Side-chain replacements in a minibinder against Drosophila LAMTOR3

The target was the Ragulator complex protein LAMTOR3 homolog from Drosophila melanogaster.

Target sequence: MSDDIKKYLDGLLQKVSGLYVIQITDRDGVPLLRVSQEKNVDFALMPSFIPTFTTACDQASKLGLGRNKTIISMYSNYQVVQMNKLPLILTFVGAENCNTGHILALEHQVDGYLEDIKQAVTEA

Starting binder sequence: SAKYERKVRRAVADLRAHGITVLGELEEEDEDEDEDDGDVIVVVASRRGADGEPDVAIIFAGKVPTPAVQARILRLLDRLLDQIDRAR

Co-folded model of the target and the binder:
């Protein structure tokens, strides 16, 4: 299970130029699965992304437009795309010039494995 | 701030090819920081999620996500969401 998912996600990294990381965490930011192709990306910034992401999702729920939320953060040297896939959070990290739409297109290709991971987390 | 505004516009353009509609945008300048990178921009858009359901996309732009910048982003987002909600 985990090895197959990692191999598949690693293949997705190759599809999008400038994509450095695909990470799946629980609601608290605990890593469940990570693949990367850039070893010098400073993940120390990642812990602060989770509380901000969850708060932003809560605020946006007032619009009543559905349960899925996507946060795109454009920083000087990176962009971070996070998607609410309750109970999981999907995180992509790429270069600031990585095409954001290409990152979003990966969502469909990850969703099939997210259900398997969600069930495993719920049973634990 | 023109640098971050350009990044947001480019990201929005990329996303419009994927069905995103901008609902609103706000910018807040940080008067205590004289550097260009102190500004915060928030854009709220609707998009169709991977499962076909409507979704909300939120785009932040800033220099670094320090706790202070994140608090500023969230206050700005709350104001923008209120404006969008009232306009509906």
């Amino acid at each position: 299970m985990s090895d197959d998912i990692k191999k598949y996600l690693d293949g997705l990294l190759q599809k999008v130029s400038g994509l450095y990381v695909i990470q799946i965490t629980d609601r608290d930011g605990v890593p469940l699965l990570r693949v990367s192709q850039e070893k010098n990306v400073d993940f120390a910034l990642m812990p602060s992304f989770i509380p901000t992401f969850t708060t932003a999702c809560d605020q946006a729920s007032k619009l009543g437009l559905g349960r899925n939320k996507t946060i795109i953060s454009m920083y000087s040297n990176y962009q971070v795309v996070q998607m609410n896939k309750l109970p999981l959070i999907l995180t992509f990290v790429g270069a600031e010039n990585c095409n954001t739409g290409h990152i979003l297109a990966l969502e469909h290709q990850v969703d099939g494995y997210l259900e398997d991971i969600k069930q495993a987390v719920t049973e634990a | 701030s023109a640098k971050y505004e350009r990044k947001v516009r480019r990201a929005v353009a990329d996303l419009r090819a994927h069905g995103i509609t901008v609902l609103g945008e706000l910018e807040e300048e940080d008067e205590d920081e004289d550097e260009d990178d102190g500004d915060v921009i928030v854009v709220v858009a609707s998009r169709r999620g991977a499962d076909g359901e409507p979704d909300v996309a939120i785009i932040f732009a800033g220099k670094v996500p320090t706790p202070a910048v994140q608090a500023r982003i969230l206050r700005l987002l709350d104001r923008l969401l209120d404006q969008i909600d009232r306009a509906r």

All structures and outcomes here were predicted rather than measured, and real binding may differ.

With K63Q/V64I, the modelled complex seemed just as tightly bound as the start. The binder's loop residues Lys63 and Val64 had only grazed the target around Tyr75. Gln63 and Ile64 did much the same, with the isoleucine also brushing target Tyr78. Neither side chain was closely engaged, which probably explained why removing a charge and adding a carbon mattered so little. The start remained the running best.

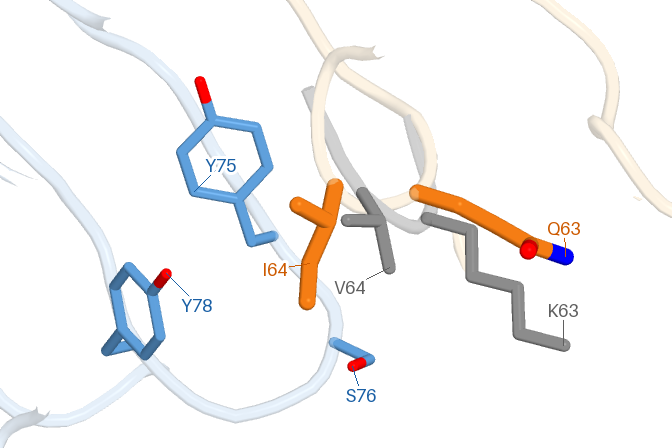
K63Q/V64I beside target Tyr75, Ser76 and Tyr78, with old side chains in gray, new ones in orange and target residues in blue. The close-ups each come from a single predicted structure, whose polar contacts are dashed; the text goes by what most predictions agree on, which may be fewer bonds.

P54H/D85L left the design an equally good binder in the prediction. In the binder's third strand, His54 lay against target Leu65 and formed a backbone hydrogen bond with it, where proline had made only slight contact. In the second helix, Leu85 rested on target Lys62 and Leu63, which aspartate had hardly reached. Binder Leu81 and Arg88 lost packing on that same patch, so contact may simply have been redistributed. Neither replacement was kept.

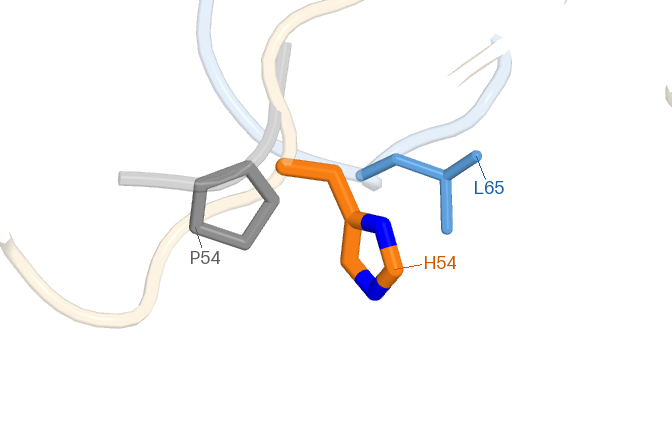
P54H beside target Leu65.

G62L/D82Q had no clear effect on predicted binding. Binder Leu62 kept the glycine's backbone hydrogen bond to target Met74 and added side-chain contact with target Tyr75. In the binder's second helix, the neutral Gln82 gave up the aspartate's salt bridge to target Lys62. A gain and a loss might have cancelled, or both might have been small, and the start stayed the running best.

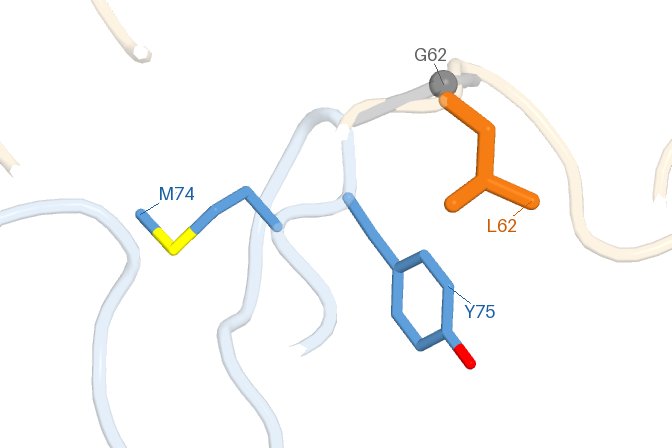
G62L with target Met74 and Tyr75.

With F60L/K63R, the modelled complex seemed more tightly bound. In the binder's third strand, Leu60 did what phenylalanine had done, touching target Ile71 and pairing with the backbone of Ile72 and Met74. Binder Arg63 formed backbone hydrogen bonding with target Ser76, which lysine had only skimmed, and binder Lys7 gained a bond to the backbone of target Tyr75. Better anchoring just beyond the paired strand was a plausible cause, although neither replacement could be credited alone. This variant became the running best.

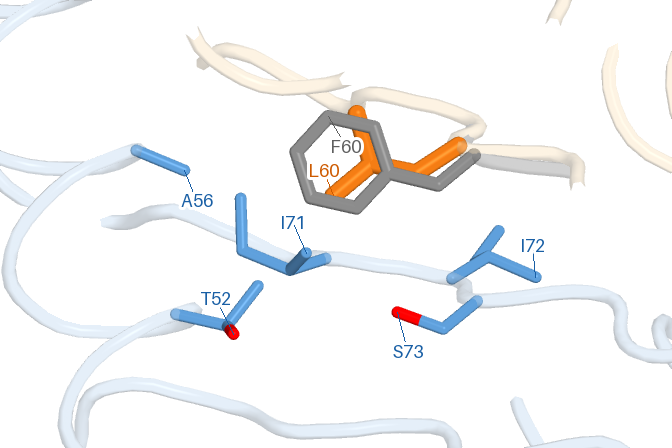
F60L among target Thr52, Ala56, Ile71, Ile72 and Ser73.

I73M made the design a slightly stronger predicted binder. Ile73, in the binder's second helix, had had no lasting contact with the target, whereas methionine reached the ring of target Tyr75. Its longer, flexible side chain carries a sulfur that sits well against aromatic rings, which may have accounted for the small gain. Elsewhere, binder Ile59 met target Met74, and binder Gln70 lost its hydrogen bond to target Thr52. Met73 was carried forward.

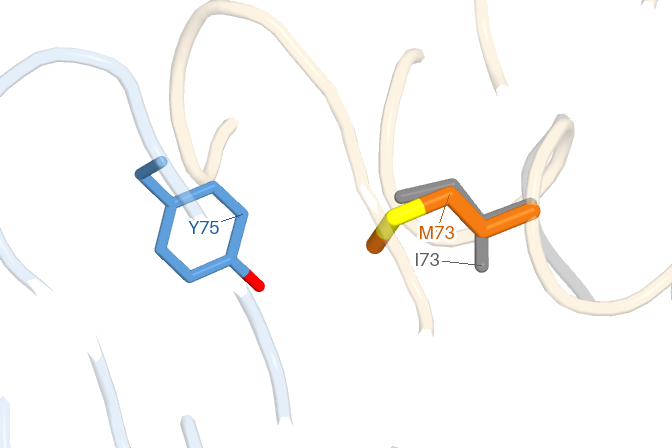
I73M beside target Tyr75.

D14A/I20Y was favorable for predicted binding. Asp14, in the binder's first helix, had hovered near target Asn99, Thr100 and Gly101, while alanine settled against Thr100. Binder Tyr20, in a loop, just reached target Thr70, where isoleucine had made no steady contact. Binder Arg10 also gained a salt bridge to target Glu96, and binder His18 met target Leu104. Alanine favors helices and avoids the cost of stripping water from a charge, so it may have seated this helix better, but its effect was not isolated. Both replacements joined the running best.

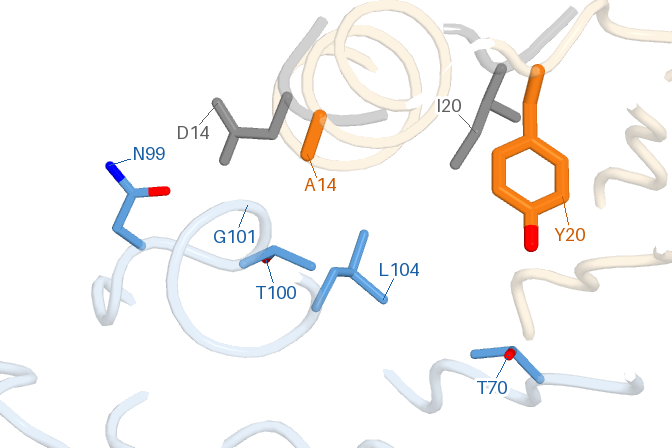
D14A/I20Y with target Thr70, Asn99, Thr100, Gly101 and Leu104.

With H18M/M73F, the modelled complex seemed about as tight as the running best. Binder Met18 still touched target Leu104 but could not supply histidine's hydrogen bond to the backbone of target Gly101. Binder Phe73 leaned on target Tyr75 as methionine had, suggesting that a phenyl ring could fill the same role. Binder Ile58 lost contact with target Ile71, while the first helix gained contacts nearby. The pair was not retained.

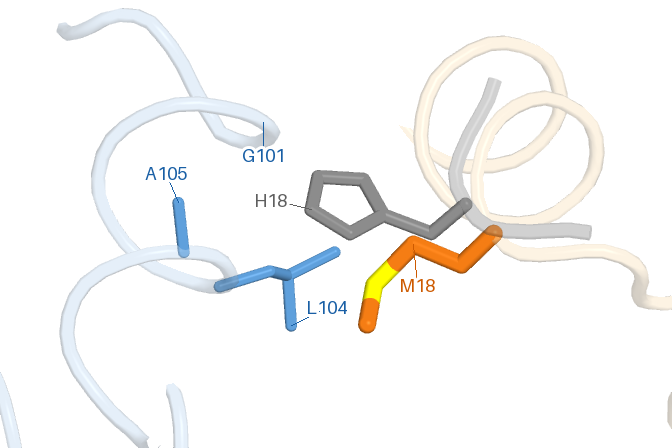
H18M near target Gly101, Leu104 and Ala105.

G49N left predicted binding strength essentially unchanged. Gly49, in the binder's second strand, had made no stable contact, and asparagine only brushed target Asn68. A polar side chain at this edge of the interface probably stayed mostly in water, and the running best kept its glycine.

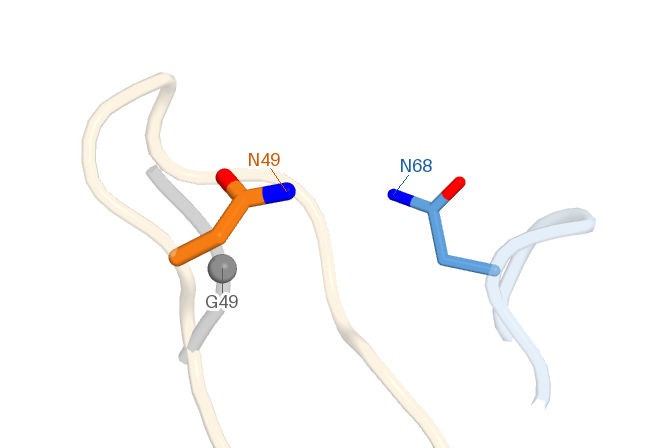
G49N beside target Asn68.

D51R had no appreciable effect on computed binding. Neither the aspartate in the running best nor the arginine held any steady contact with the target from this binder loop. Even a charge reversal apparently counted for little without a partner close by, and it was not carried forward.

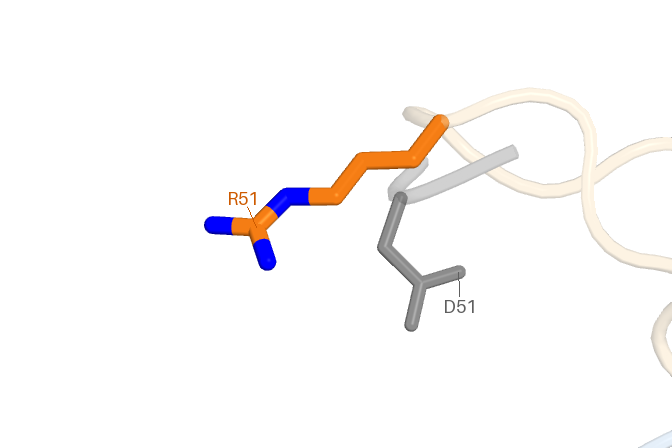
D51R, with no target residue near enough to be drawn.

With A14M/P65L, the complex was predicted to hold together just as tightly. Binder Met14 lay against target Gly101 in place of alanine's contact with Thr100. In the loop after the binder's third strand, Pro65 had rested on target Tyr75 and Tyr78, and leucine kept Tyr75 while exchanging Tyr78 for Ser48 and Phe49. The salt bridge from binder Arg10 to target Glu96 was lost. The larger side chains seemed to trade one set of contacts for another, and the running best stood.

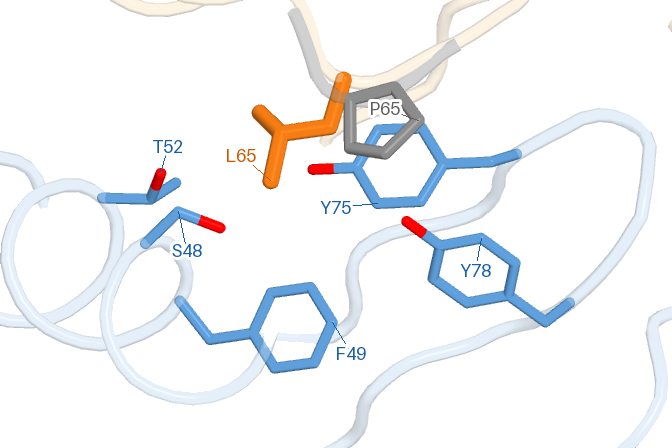
P65L among target Ser48, Phe49, Thr52, Tyr75 and Tyr78.

G62E/M73W left the design a weaker predicted binder and was dropped. Binder Glu62 preserved the backbone bond to target Met74 and touched Tyr75. Binder Trp73 left target Tyr75 for Thr52 and Ala56, and binder Ile58 and Leu60 both lost contact with target Ile71. The bulky indole may have wedged against the target helix and disturbed the neighboring strand packing. A cost from placing glutamate's charge at the interface was also possible.

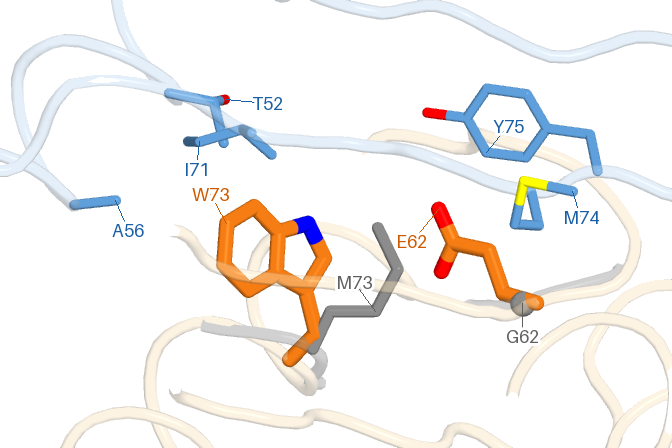
G62E/M73W with target Thr52, Ala56, Ile71, Met74 and Tyr75.

K7V/D82E was neutral for predicted binding. Lys7, in the binder's first helix, had formed a salt bridge with target Glu96 and hydrogen bonds to the backbone of Tyr75 and Ser76. Valine offered only packing, against target Met74 and Glu96. Binder Glu82 retained the aspartate's charge but scarcely reached target Lys62. Those polar links were either dispensable or offset by new contacts, such as a hydrogen bond from binder Tyr4 to target Ser76. Neither replacement was kept.

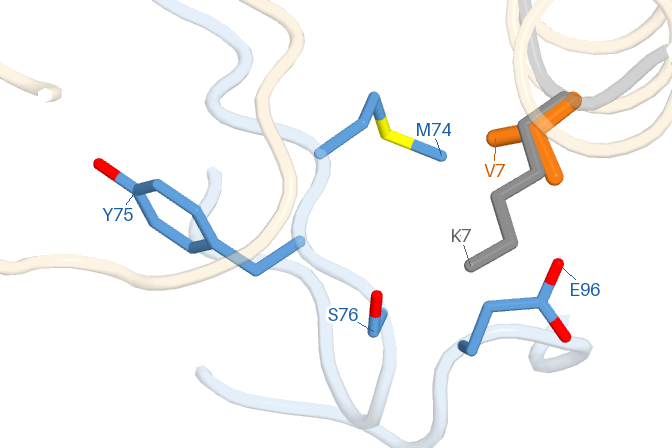
K7V near target Met74, Tyr75, Ser76 and Glu96.

With D55E/M73E, the modelled complex seemed neither tighter nor looser. In the binder's third strand, Glu55 reproduced the aspartate's hydrogen bond and packing with target Asn68. Binder Glu73 stayed against target Tyr75 and added a hydrogen bond to it. This suggested that reaching the tyrosine mattered more than being strictly nonpolar, with the new bond perhaps paying for partial burial of the charge. The running best was unchanged.

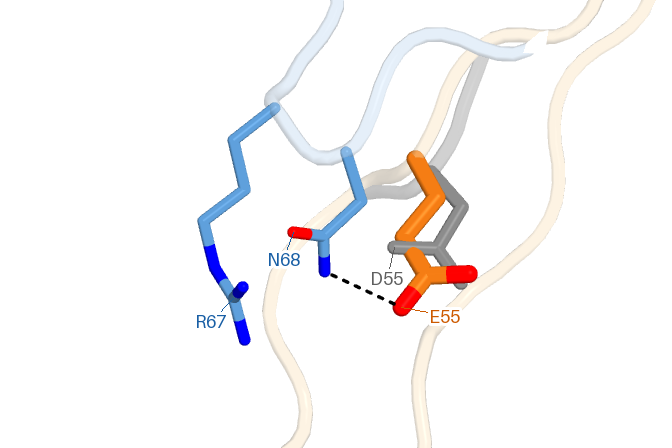
D55E beside target Arg67 and Asn68.

P65W gave an equally good binder in the prediction. Like leucine at this binder loop position, tryptophan touched target Ser48, Phe49 and Tyr75 while giving up proline's contact with Tyr78. Binder Leu74 also lost touch with target Thr52. The site appeared to have room for a large ring without rewarding it, so proline stayed.

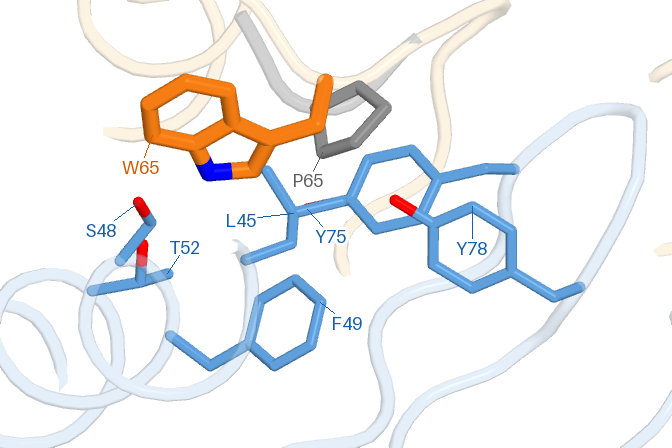
P65W among target Leu45, Ser48, Phe49, Thr52, Tyr75 and Tyr78.

L60I/L77I was unfavorable for predicted binding. Binder Ile60 kept leucine's backbone bonds and its contact with target Ile71, but Ile77, in the second helix, only grazed target Ala56, on which leucine had rested. Binder Ile58 also parted from target Ile71, and binder Met73 from target Tyr75. Isoleucine branches closer to the backbone than leucine, and that shape probably fitted this closely packed region less well at one or both positions. The running best kept both leucines.

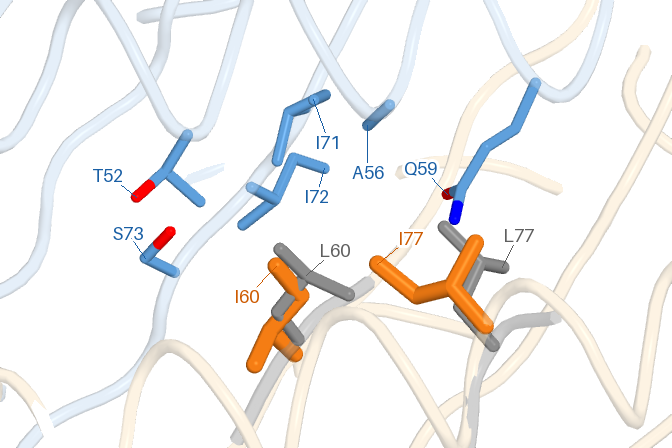
L60I/L77I with target Thr52, Ala56, Gln59, Ile71, Ile72 and Ser73.

With D78Y/D82N, the modelled complex seemed just as tightly bound. Both aspartates, in the binder's second helix, had formed salt bridges with target Lys62. Tyr78 instead lay against target Gln59, and Asn82 against target Leu63. Exposed salt bridges compete with water and often contribute little net energy, which may be why packing could stand in for them here. The variant was not adopted.

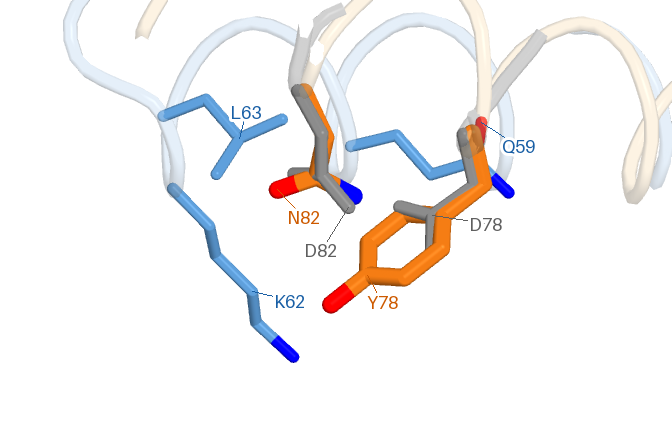
D78Y/D82N beside target Gln59, Lys62 and Leu63.

H18R left the binder with about the same expected affinity. Arginine preserved histidine's hydrogen bond to the backbone of target Gly101 and its contacts with Gly101 and Leu104, and extended to target Ala105. Losses elsewhere, including the backbone bond between binder Val56 and target Thr70, may have offset the extra reach. His18 remained in the running best.

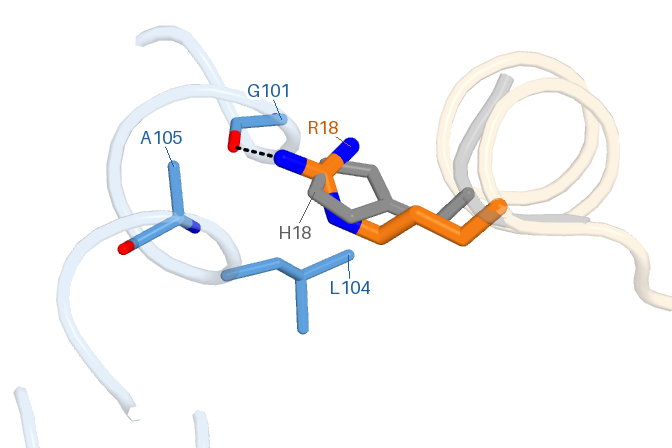
H18R near target Gly101, Leu104 and Ala105.

A61V/Q70E made no clear difference to predicted binding. In the binder's third strand, Val61 filled out alanine's marginal contact with target Met74. In the second helix, Glu70 formed hydrogen bonds to target Ser48 and Thr52, which glutamine had only skimmed in the running best. Binder Leu74 lost its contact with target Thr52, but the contacts did not readily explain the lack of a gain. Neither replacement was carried forward.

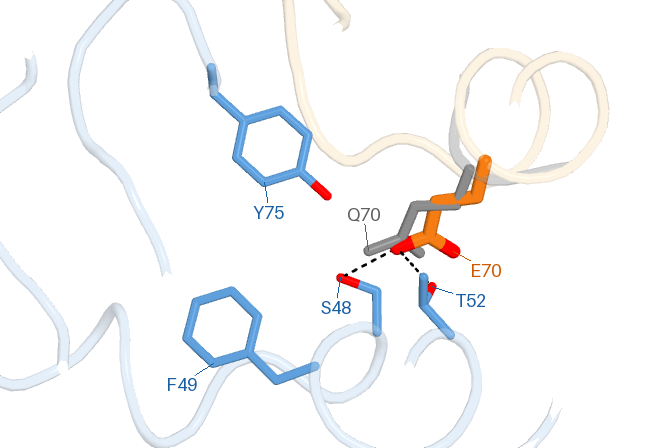
Q70E with target Ser48, Phe49, Thr52 and Tyr75.

With I58L/L60F, the modelled complex seemed as tightly bound as the running best, which it did not displace. Both binder strand positions kept their backbone bonds and their contact with target Ile71. Leu58 also reached target Ala56 and Asn68, and Phe60 reached target Ala56 and Ser73. Restoring phenylalanine without a penalty hinted that Arg63 had mattered in the earlier F60L/K63R gain, although the accompanying replacement at binder position 58 left this uncertain.

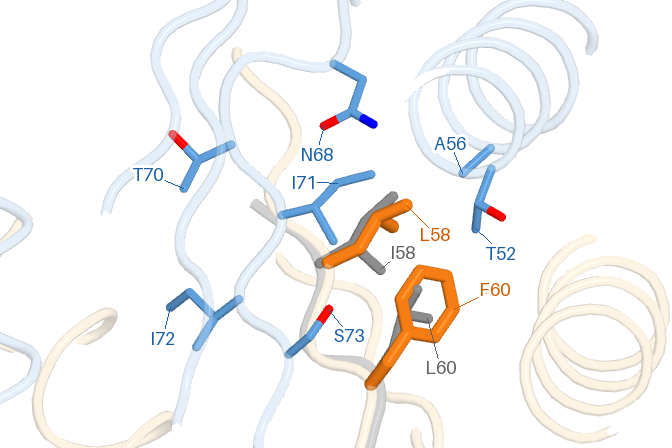
I58L/L60F among target Thr52, Ala56, Asn68, Thr70, Ile71, Ile72 and Ser73.

The best design overall carried D14A/I20Y/F60L/K63R/I73M. It was predicted to bind far better than the start, and its interface was modelled with confidence.

Final binder sequence: SAKYERKVRRAVAALRAHGYTVLGELEEEDEDEDEDDGDVIVVVASRRGADGEPDVAIILAGRVPTPAVQARMLRLLDRLLDQIDRAR

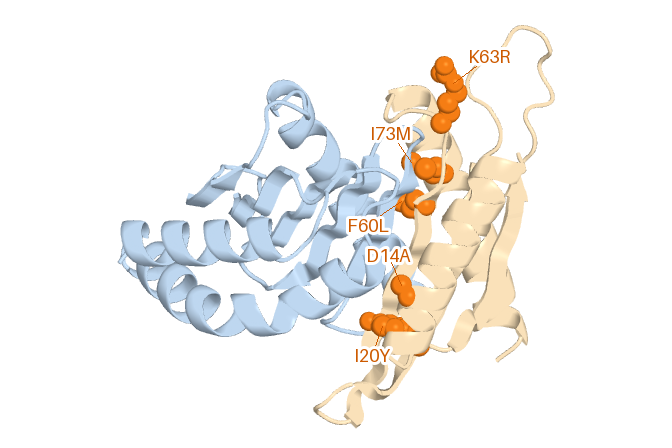
The whole final complex, with the target in pale blue, the binder in pale orange and side chains that differ from the start as orange spheres.

The predictions favored a binder that paired its backbone with the target's strand, with binder Val56, Ile58, Leu60, Gly62 and Arg63 bonding along target Asn68 to Ser76. Hydrophobic side chains at binder positions 58 and 60 covered target Ile71, either as isoleucine with leucine or as leucine with phenylalanine. Beside them, binder Leu74, Leu77, Leu81 and Ile84 laid a nonpolar face along the target helix from Thr52 to Leu63. Binder position 73 did best with a side chain that reached target Tyr75, as methionine did and as phenylalanine and glutamate did in combined variants.

In the binder's first helix, the favored arrangement had Leu15 against target Ile72, an uncharged residue at position 14 near target Thr100, and a side chain at position 18 that reached target Leu104, accompanied by Tyr20 in the following loop. Binder Lys7 and Arg10 complemented target Glu96, and binder Asp78 and Asp82 complemented target Lys62, although these salt bridges appeared replaceable.

The predictions argued against tryptophan at binder position 73 combined with glutamate at 62, and against isoleucine at both 60 and 77, since each pair lost packing around target Ile71 and the contact from position 73 to target Tyr75. Extra bulk or altered charge at binder positions 49, 51 and 65 brought no clear benefit. What they favored most was continuous backbone pairing, flanked by side chains shaped to fit between the target's strand and helix.